User: The target is an Actinomycetes sulfurtransferase: MSRRVLTTAAELRDLLGSDRPPAVLDVRWALGDPHGRDHYADGHIPGAVYVDLDTELAAPPSPRDGRHPLPDPDTFRSAVRRWGVREGQAVVVHDDLGNTAAARAWWLLRYAGLTDVTLLDGALGAWRAAGLPLETGIPAAPAPGDVVLRAGALPVTDADGAAELAADGL
The starting minibinder is: MEYKRLSVSLKGFEKVFEKDGSRTYRRGDARILVNNNSFAVIDDYEGGSAVYIPNVKVEEKDDIIYFYYYYPR

Here is the predicted structure of the unmutated complex.
Amino acid sequence: MSRRVLTTAAELRDLLGSDRPPAVLDVRWALGDPHGRDHYADGHIPGAVYVDLDTELAAPPSPRDGRHPLPDPDTFRSAVRRWGVREGQAVVVHDDLGNTAAARAWWLLRYAGLTDVTLLDGALGAWRAAGLPLETGIPAAPAPGDVVLRAGALPVTDADGAAELAADGL
Amino acid sequence: MEYKRLSVSLKGFEKVFEKDGSRTYRRGDARILVNNNSFAVIDDYEGGSAVYIPNVKVEEKDDIIYFYYYYPR
Repeated sequence: MSRRVLTTAAELRDLLGSDRPPAVLDVRWALGDPHGRDHYADGHIPGAVYVDLDTELAAPPSPRDGRHPLPDPDTFRSAVRRWGVREGQAVVVHDDLGNTAAARAWWLLRYAGLTDVTLLDGALGAWRAAGLPLETGIPAAPAPGDVVLRAGALPVTDADGAAELAADGL
Repeated sequence: MEYKRLSVSLKGFEKVFEKDGSRTYRRGDARILVNNNSFAVIDDYEGGSAVYIPNVKVEEKDDIIYFYYYYPR
């Protein structure tokens, strides 16, 4: 089933005011910057939940598996519920890095079986450029969500699919 | 472990974001999202499709993105 991959800032604004607002995940990561949570606290989309890429979207680094190995599936499932994502709820993901970091969260969620997952087109920069409001501070953790995740295709299948797409030259 | 090199042309794409080695390119409904270790392409035309490739080495030269993928046996 094909679904849109991008949500505009205007669309997200409208969705946040609706009866069924999406979960908004803020992947405030940048290489060499340990202060992502502080950047989130300085301003984030109202209701957005901070996601820690290094611990929630990755396994510990190692010489064999690199800096950001894929996370253990059970650990990732626990993180998604901790973010407060509920069954049937739409999810919008963004960062402040042109979605190059948020794409990882988007992919992991889709691989785990969520179908209504999009990236905020233009990331936090587009939200700011539209003049839309930001909250400050670190809000209390949301109530744990109840979303049901499924095992996706095995990592070997994803690697084969990625290699085939890359070989096809887009 | 096998090693493959593939490439994608940036012709027709406009760079709309760049910070600390992370870059985002746009052409109509298409987006290319690149950093040092990942590559993603999005085509949000008529129902959307996307591919994300983690854990790849990425190089950009002369409006071409080259990426190197290790394929486990």

Expert: Every structure and binding effect discussed here is computed rather than measured.

User: Does S22T hurt the binder's binding?

Expert: Yes, it is predicted to. The binder's Ser22 rests against target Leu97 and Thr100 and hydrogen-bonds to Thr100. Threonine keeps the packing but loses the bond, perhaps because its extra methyl reorients the hydroxyl. The starting design remains the parent sequence until another beats it.

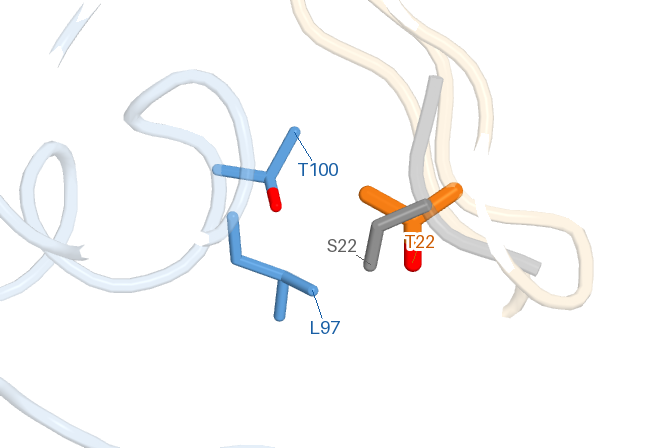
S22T beside target Leu97 and Thr100, with the old side chain gray, the new one orange and target residues blue. Only one of the repeated predictions is pictured each time, with dashes for its possible hydrogen bonds; only those that persist from model to model count as bonds in the text.

User: How does a design with P54V and F67R fare against the parent sequence?

Expert: Worse, in the prediction. Binder Pro54 grazes target Leu70 and Arg104, and valine grazes only Arg104. Position 67 makes no lasting contact with either side chain, so the contacts explain little.

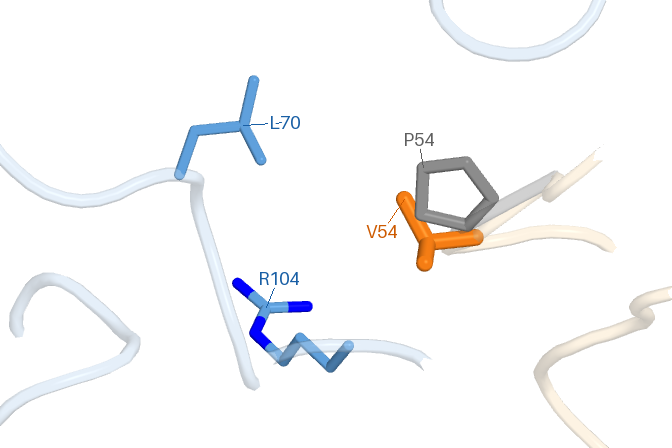
P54V with target Leu70 and Arg104.

User: I need a binder at least as good as the parent sequence. Does F17N with Y52V clear that bar?

Expert: No, it is predicted to fall far short. Binder Phe17 normally covers target Leu97 and Gly98, while Tyr52 lies against target Ala103, Arg104 and Trp107. With both rings gone, no reliable binding arrangement emerges, though neither mutation can be singled out.

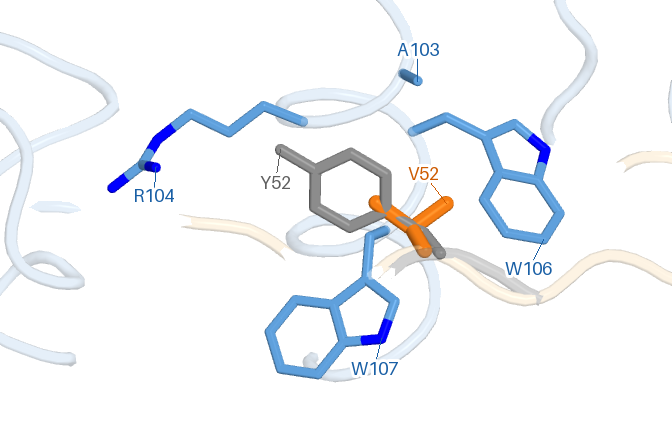
Y52V with target Ala103, Arg104, Trp106 and Trp107.

User: Would the binder bind better or worse after L6Y?

Expert: Better, the prediction says. Leu6, on the binder's first strand, has no consistent target contact. Tyrosine reaches the target helix bearing Ala159, Asp160 and Ala163, packing on them and hydrogen-bonding to Asp160. Small alanines plausibly leave room for the ring, while the carboxylate suits its hydroxyl. This design becomes the parent sequence.

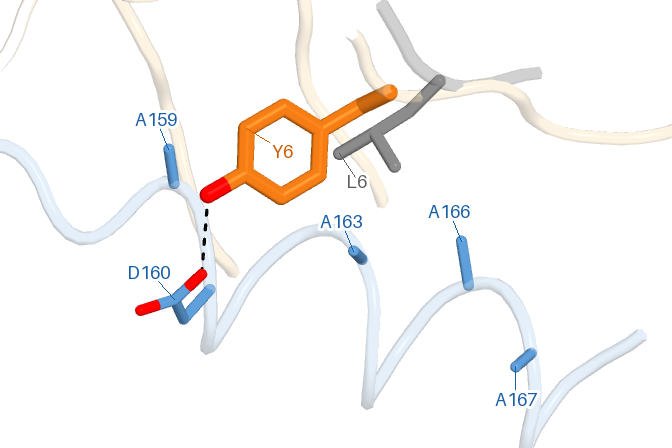
L6Y with target Ala159, Asp160 and Ala163.

User: How do Y6L and L33F together change affinity?

Expert: They are predicted to lower it. Binder Phe33 adds target Gly98, Ala103 and Leu119 to leucine's contacts with Asn99 and Thr100. But position 6 now touches only target Ala163, giving up the Asp160 bond, which could mask any benefit from Phe33.

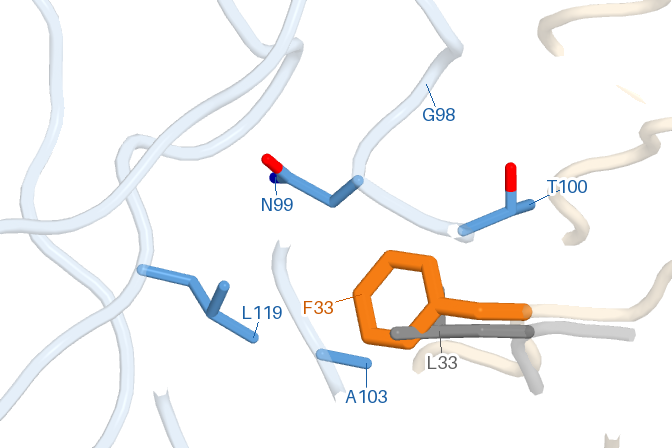
L33F with target Gly98, Asn99, Thr100, Ala103 and Leu119.

User: Do R23Y and F67I hurt binding?

Expert: Yes, in the model. Binder position 23 only brushes target Thr100 before and after, and isoleucine loses Phe67's faint contact with target Ala159 and Ala162. Such marginal changes leave the cause unclear.

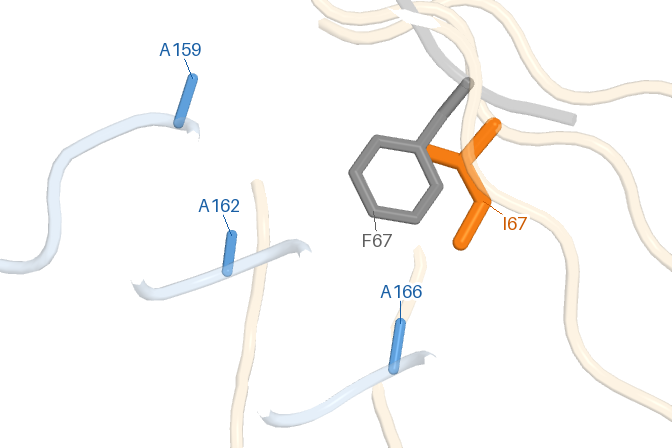
F67I with target Ala159, Ala162 and Ala166.

User: How does G47R with Y52I compare with the parent sequence?

Expert: It is predicted to fare far worse. The binder's Arg47 gains a backbone hydrogen bond to target Arg3, which glycine only skimmed. Ile52 keeps target Ala103 and Trp107 but trades Arg104 for Trp106. Losing a flat ring against arginine may matter, as may losing glycine's flexibility.

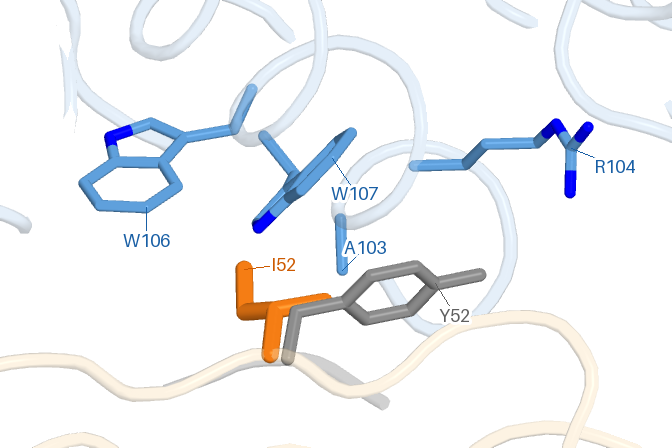
Y52I with target Ala103, Arg104, Trp106 and Trp107.

User: Is S49G at least as good as the parent sequence?

Expert: Yes, it is predicted to roughly match it. Ser49, in a binder loop, leans on target Leu165, which glycine hardly reaches. That contact seems to contribute little, and the parent sequence keeps serine.

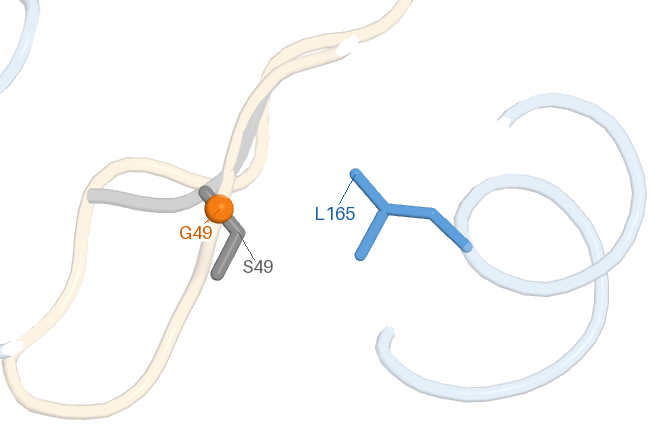
S49G with target Leu165.

User: Would binding be better or worse after T24H?

Expert: Much worse, as modelled. Histidine preserves binder Thr24's hydrogen bond to the backbone of target Gly98. However, binder Leu33 loses target Thr100 and binder Asp44 loses its packing on target Val5, suggesting the bulkier ring unsettles the surrounding fit.

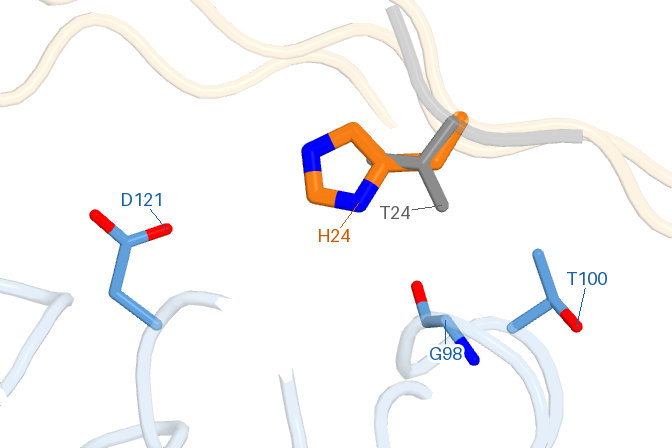
T24H with target Gly98, Thr100 and Asp121.

User: What do S49A and Y52R do to affinity?

Expert: They are predicted to lower it sharply. Binder Ala49 still meets target Leu165. Arg52 keeps tyrosine's partners but brings positive charge close to target Arg104. Since position 49 tolerated glycine, repulsion is the likelier cause, though it is not isolated.

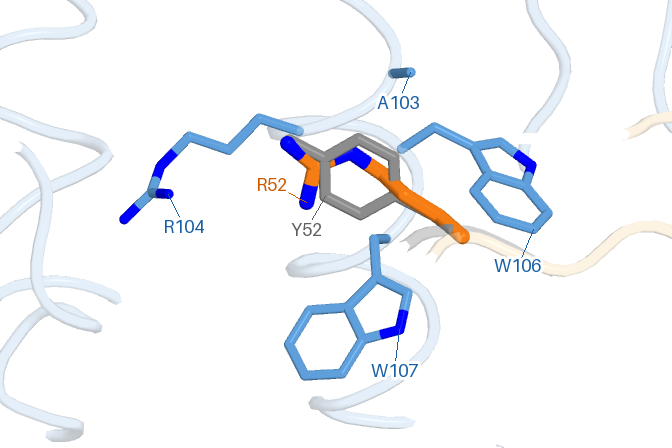
Y52R with target Ala103, Arg104, Trp106 and Trp107.

User: Do K4L and G48I hurt binding?

Expert: Yes, the predicted loss is large. Leucine cannot replace binder Lys4's salt bridge to target Asp160, and binder Tyr6 loses its hold on that aspartate too. Ile48 also gives up glycine's light contact with target Ser2 through Val5. Either mutation could be responsible.

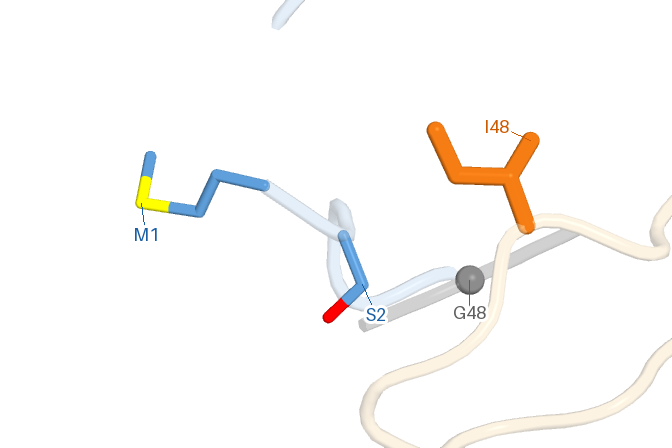
G48I near target Met1 and Ser2, with the old binder laid onto the new pose.

User: How does a design with F13H and F17H fare?

Expert: Worse than the parent sequence, by prediction. Binder position 13 still packs against target Leu170, and position 17 against Leu97 and Gly98. Histidine is more polar than phenylalanine and probably suits these leucines less well. Binder Asn55 also loses its bond to the backbone of target His68.

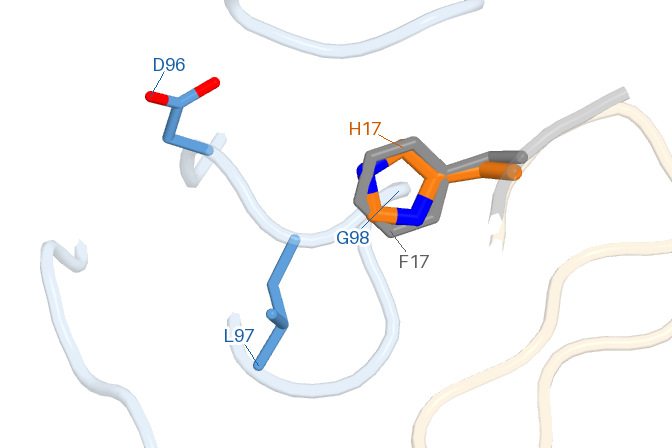
F17H with target Asp96, Leu97 and Gly98.

User: Does A30Y with G48D at least match the parent sequence?

Expert: Yes, and it is predicted to surpass it. Binder Ala30 merely brushes target Gly169, whereas tyrosine packs on Leu165 and Asp168 and hydrogen-bonds to Asp168. In the binder's loop, Asp48 replaces glycine's glancing contact with hydrogen bonds to target Ser2 and Arg3 and salt bridges to Arg3 and Arg110, a natural fit for that positive patch. The credit cannot be divided, and both mutations join Tyr6 in the parent sequence.

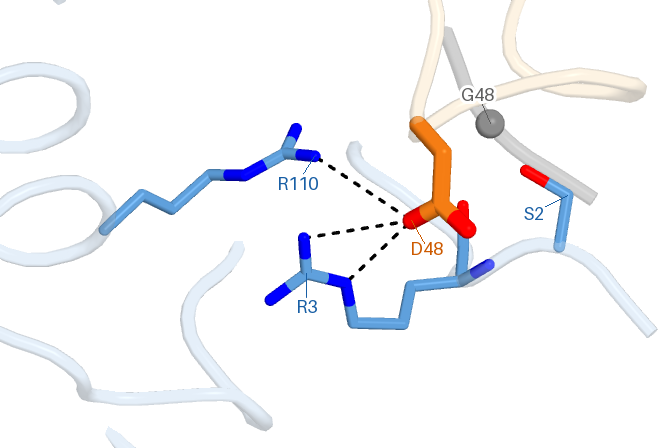
G48D with target Ser2, Arg3 and Arg110, with the old binder laid onto the new pose.

User: Would the binder bind better or worse after D44E and E46W?

Expert: Far worse, the model suggests. Binder Asp44 forms a salt bridge with target Arg4 and hydrogen-bonds to the backbone of target Val5 and Leu6. Glutamate keeps only packing on Leu6, perhaps being too long. Binder Trp46 settles against target Ser2, which Glu46 only grazed, but neighboring Gly47 and Asp48 lose their backbone bonds to it.

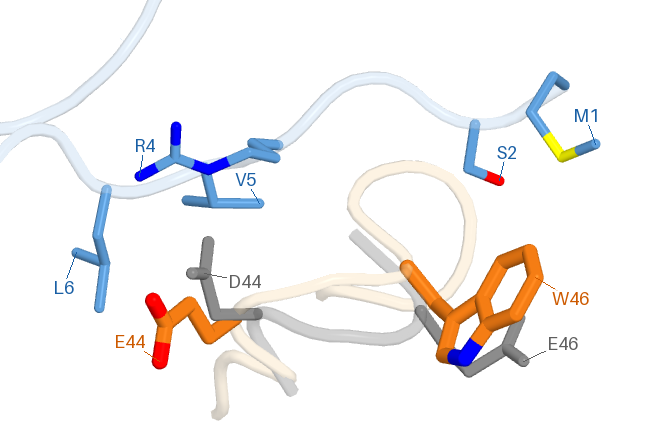
D44E and E46W with target Ser2, Arg4, Val5 and Leu6.

User: How does R31K change affinity?

Expert: It is predicted to lower it. Like the binder's Arg31, lysine packs on target Leu6 and pairs with Asp121. Elsewhere, binder Asp44 loses its salt bridge to target Arg4, and binder Tyr30 loses target Leu165. Arginine's broader head may hold the arrangement better.

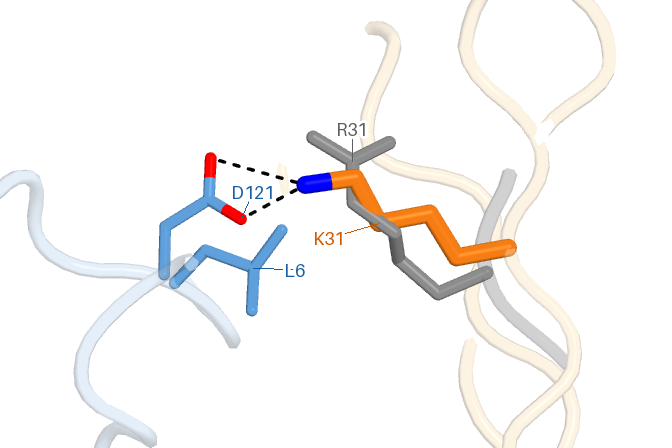
R31K with target Leu6 and Asp121.

User: Do S22Q and D44Y hurt binding?

Expert: Yes, severely, in the prediction. Binder Gln22 keeps serine's packing but loses the hydrogen bond to target Thr100. Tyr44 forfeits aspartate's salt bridge and hydrogen bonds, only skimming target Val5 and Leu165, and the binder shifts position. Both sites seem to prefer short polar side chains.

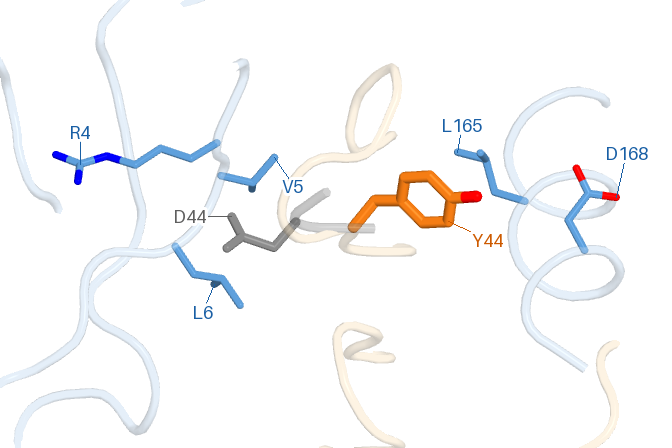
D44Y with target Arg4, Val5, Leu6, Leu165 and Asp168.

User: How does Y6L alone fare against the parent sequence?

Expert: It is expected to fare worse. The binder's leucine retains target Ala163 but loses Ala159 and Asp160, hydrogen bond included. This single reversal supports tyrosine's value here.

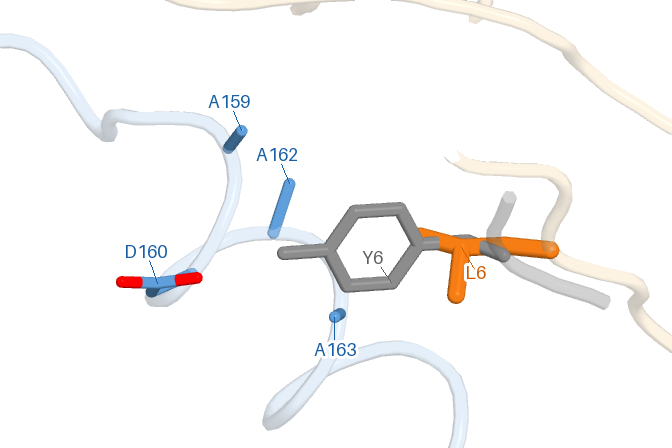
Y6L with target Ala159, Asp160 and Ala163.

User: Is N55Y at least as good as the parent sequence?

Expert: No, it is predicted to fall far short. Binder Asn55 hydrogen-bonds to the backbone of target His68. Tyrosine keeps that, adds backbone bonds to Asp65 and Leu70, and packs on His68 and Pro69. Yet binder Arg27 and Tyr30 lose their bonds to target Asp168, so accommodating the ring may cost contacts elsewhere.

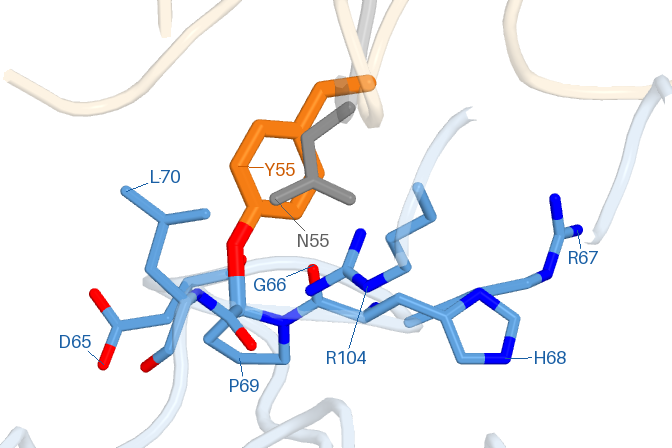
N55Y with target Asp65, His68, Pro69 and Leu70.

User: Which design is best overall, and what does this target want?

Expert: The best carries L6Y, A30Y and G48D, and is predicted to bind far better than the start: MEYKRYSVSLKGFEKVFEKDGSRTYRRGDYRILVNNNSFAVIDDYEGDSAVYIPNVKVEEKDDIIYFYYYYPR

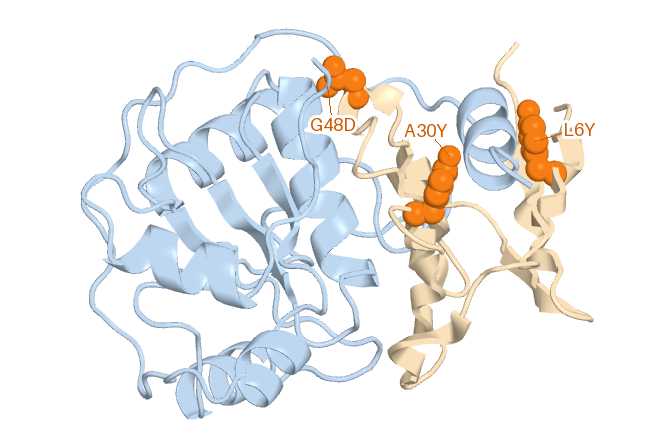
The final complex, with the target pale blue, the binder pale orange and side chains differing from the start as orange spheres.

Along the target's Ala159 to Asp168 stretch, the predictions favor binder tyrosines that both pack and hydrogen-bond, most clearly at 6 and possibly at 30, with Lys4 beside target Asp160. Near the target's arginine-rich N-terminus, they favor binder aspartates at 44 and 48, with Arg31 facing target Asp121.

Around target Leu97 to Trp107, they favor the binder's aromatic Phe17 and Tyr52 and its small, polar Ser22 and Thr24. The support for positions 4, 17, 30, 44, 48 and 52 comes from paired mutations, so it is less certain.

The predictions argue against positive charge beside target Arg104, bulky rings at binder positions 24 and 55, and assuming that similar side chains are interchangeable at 22, 31 or 44.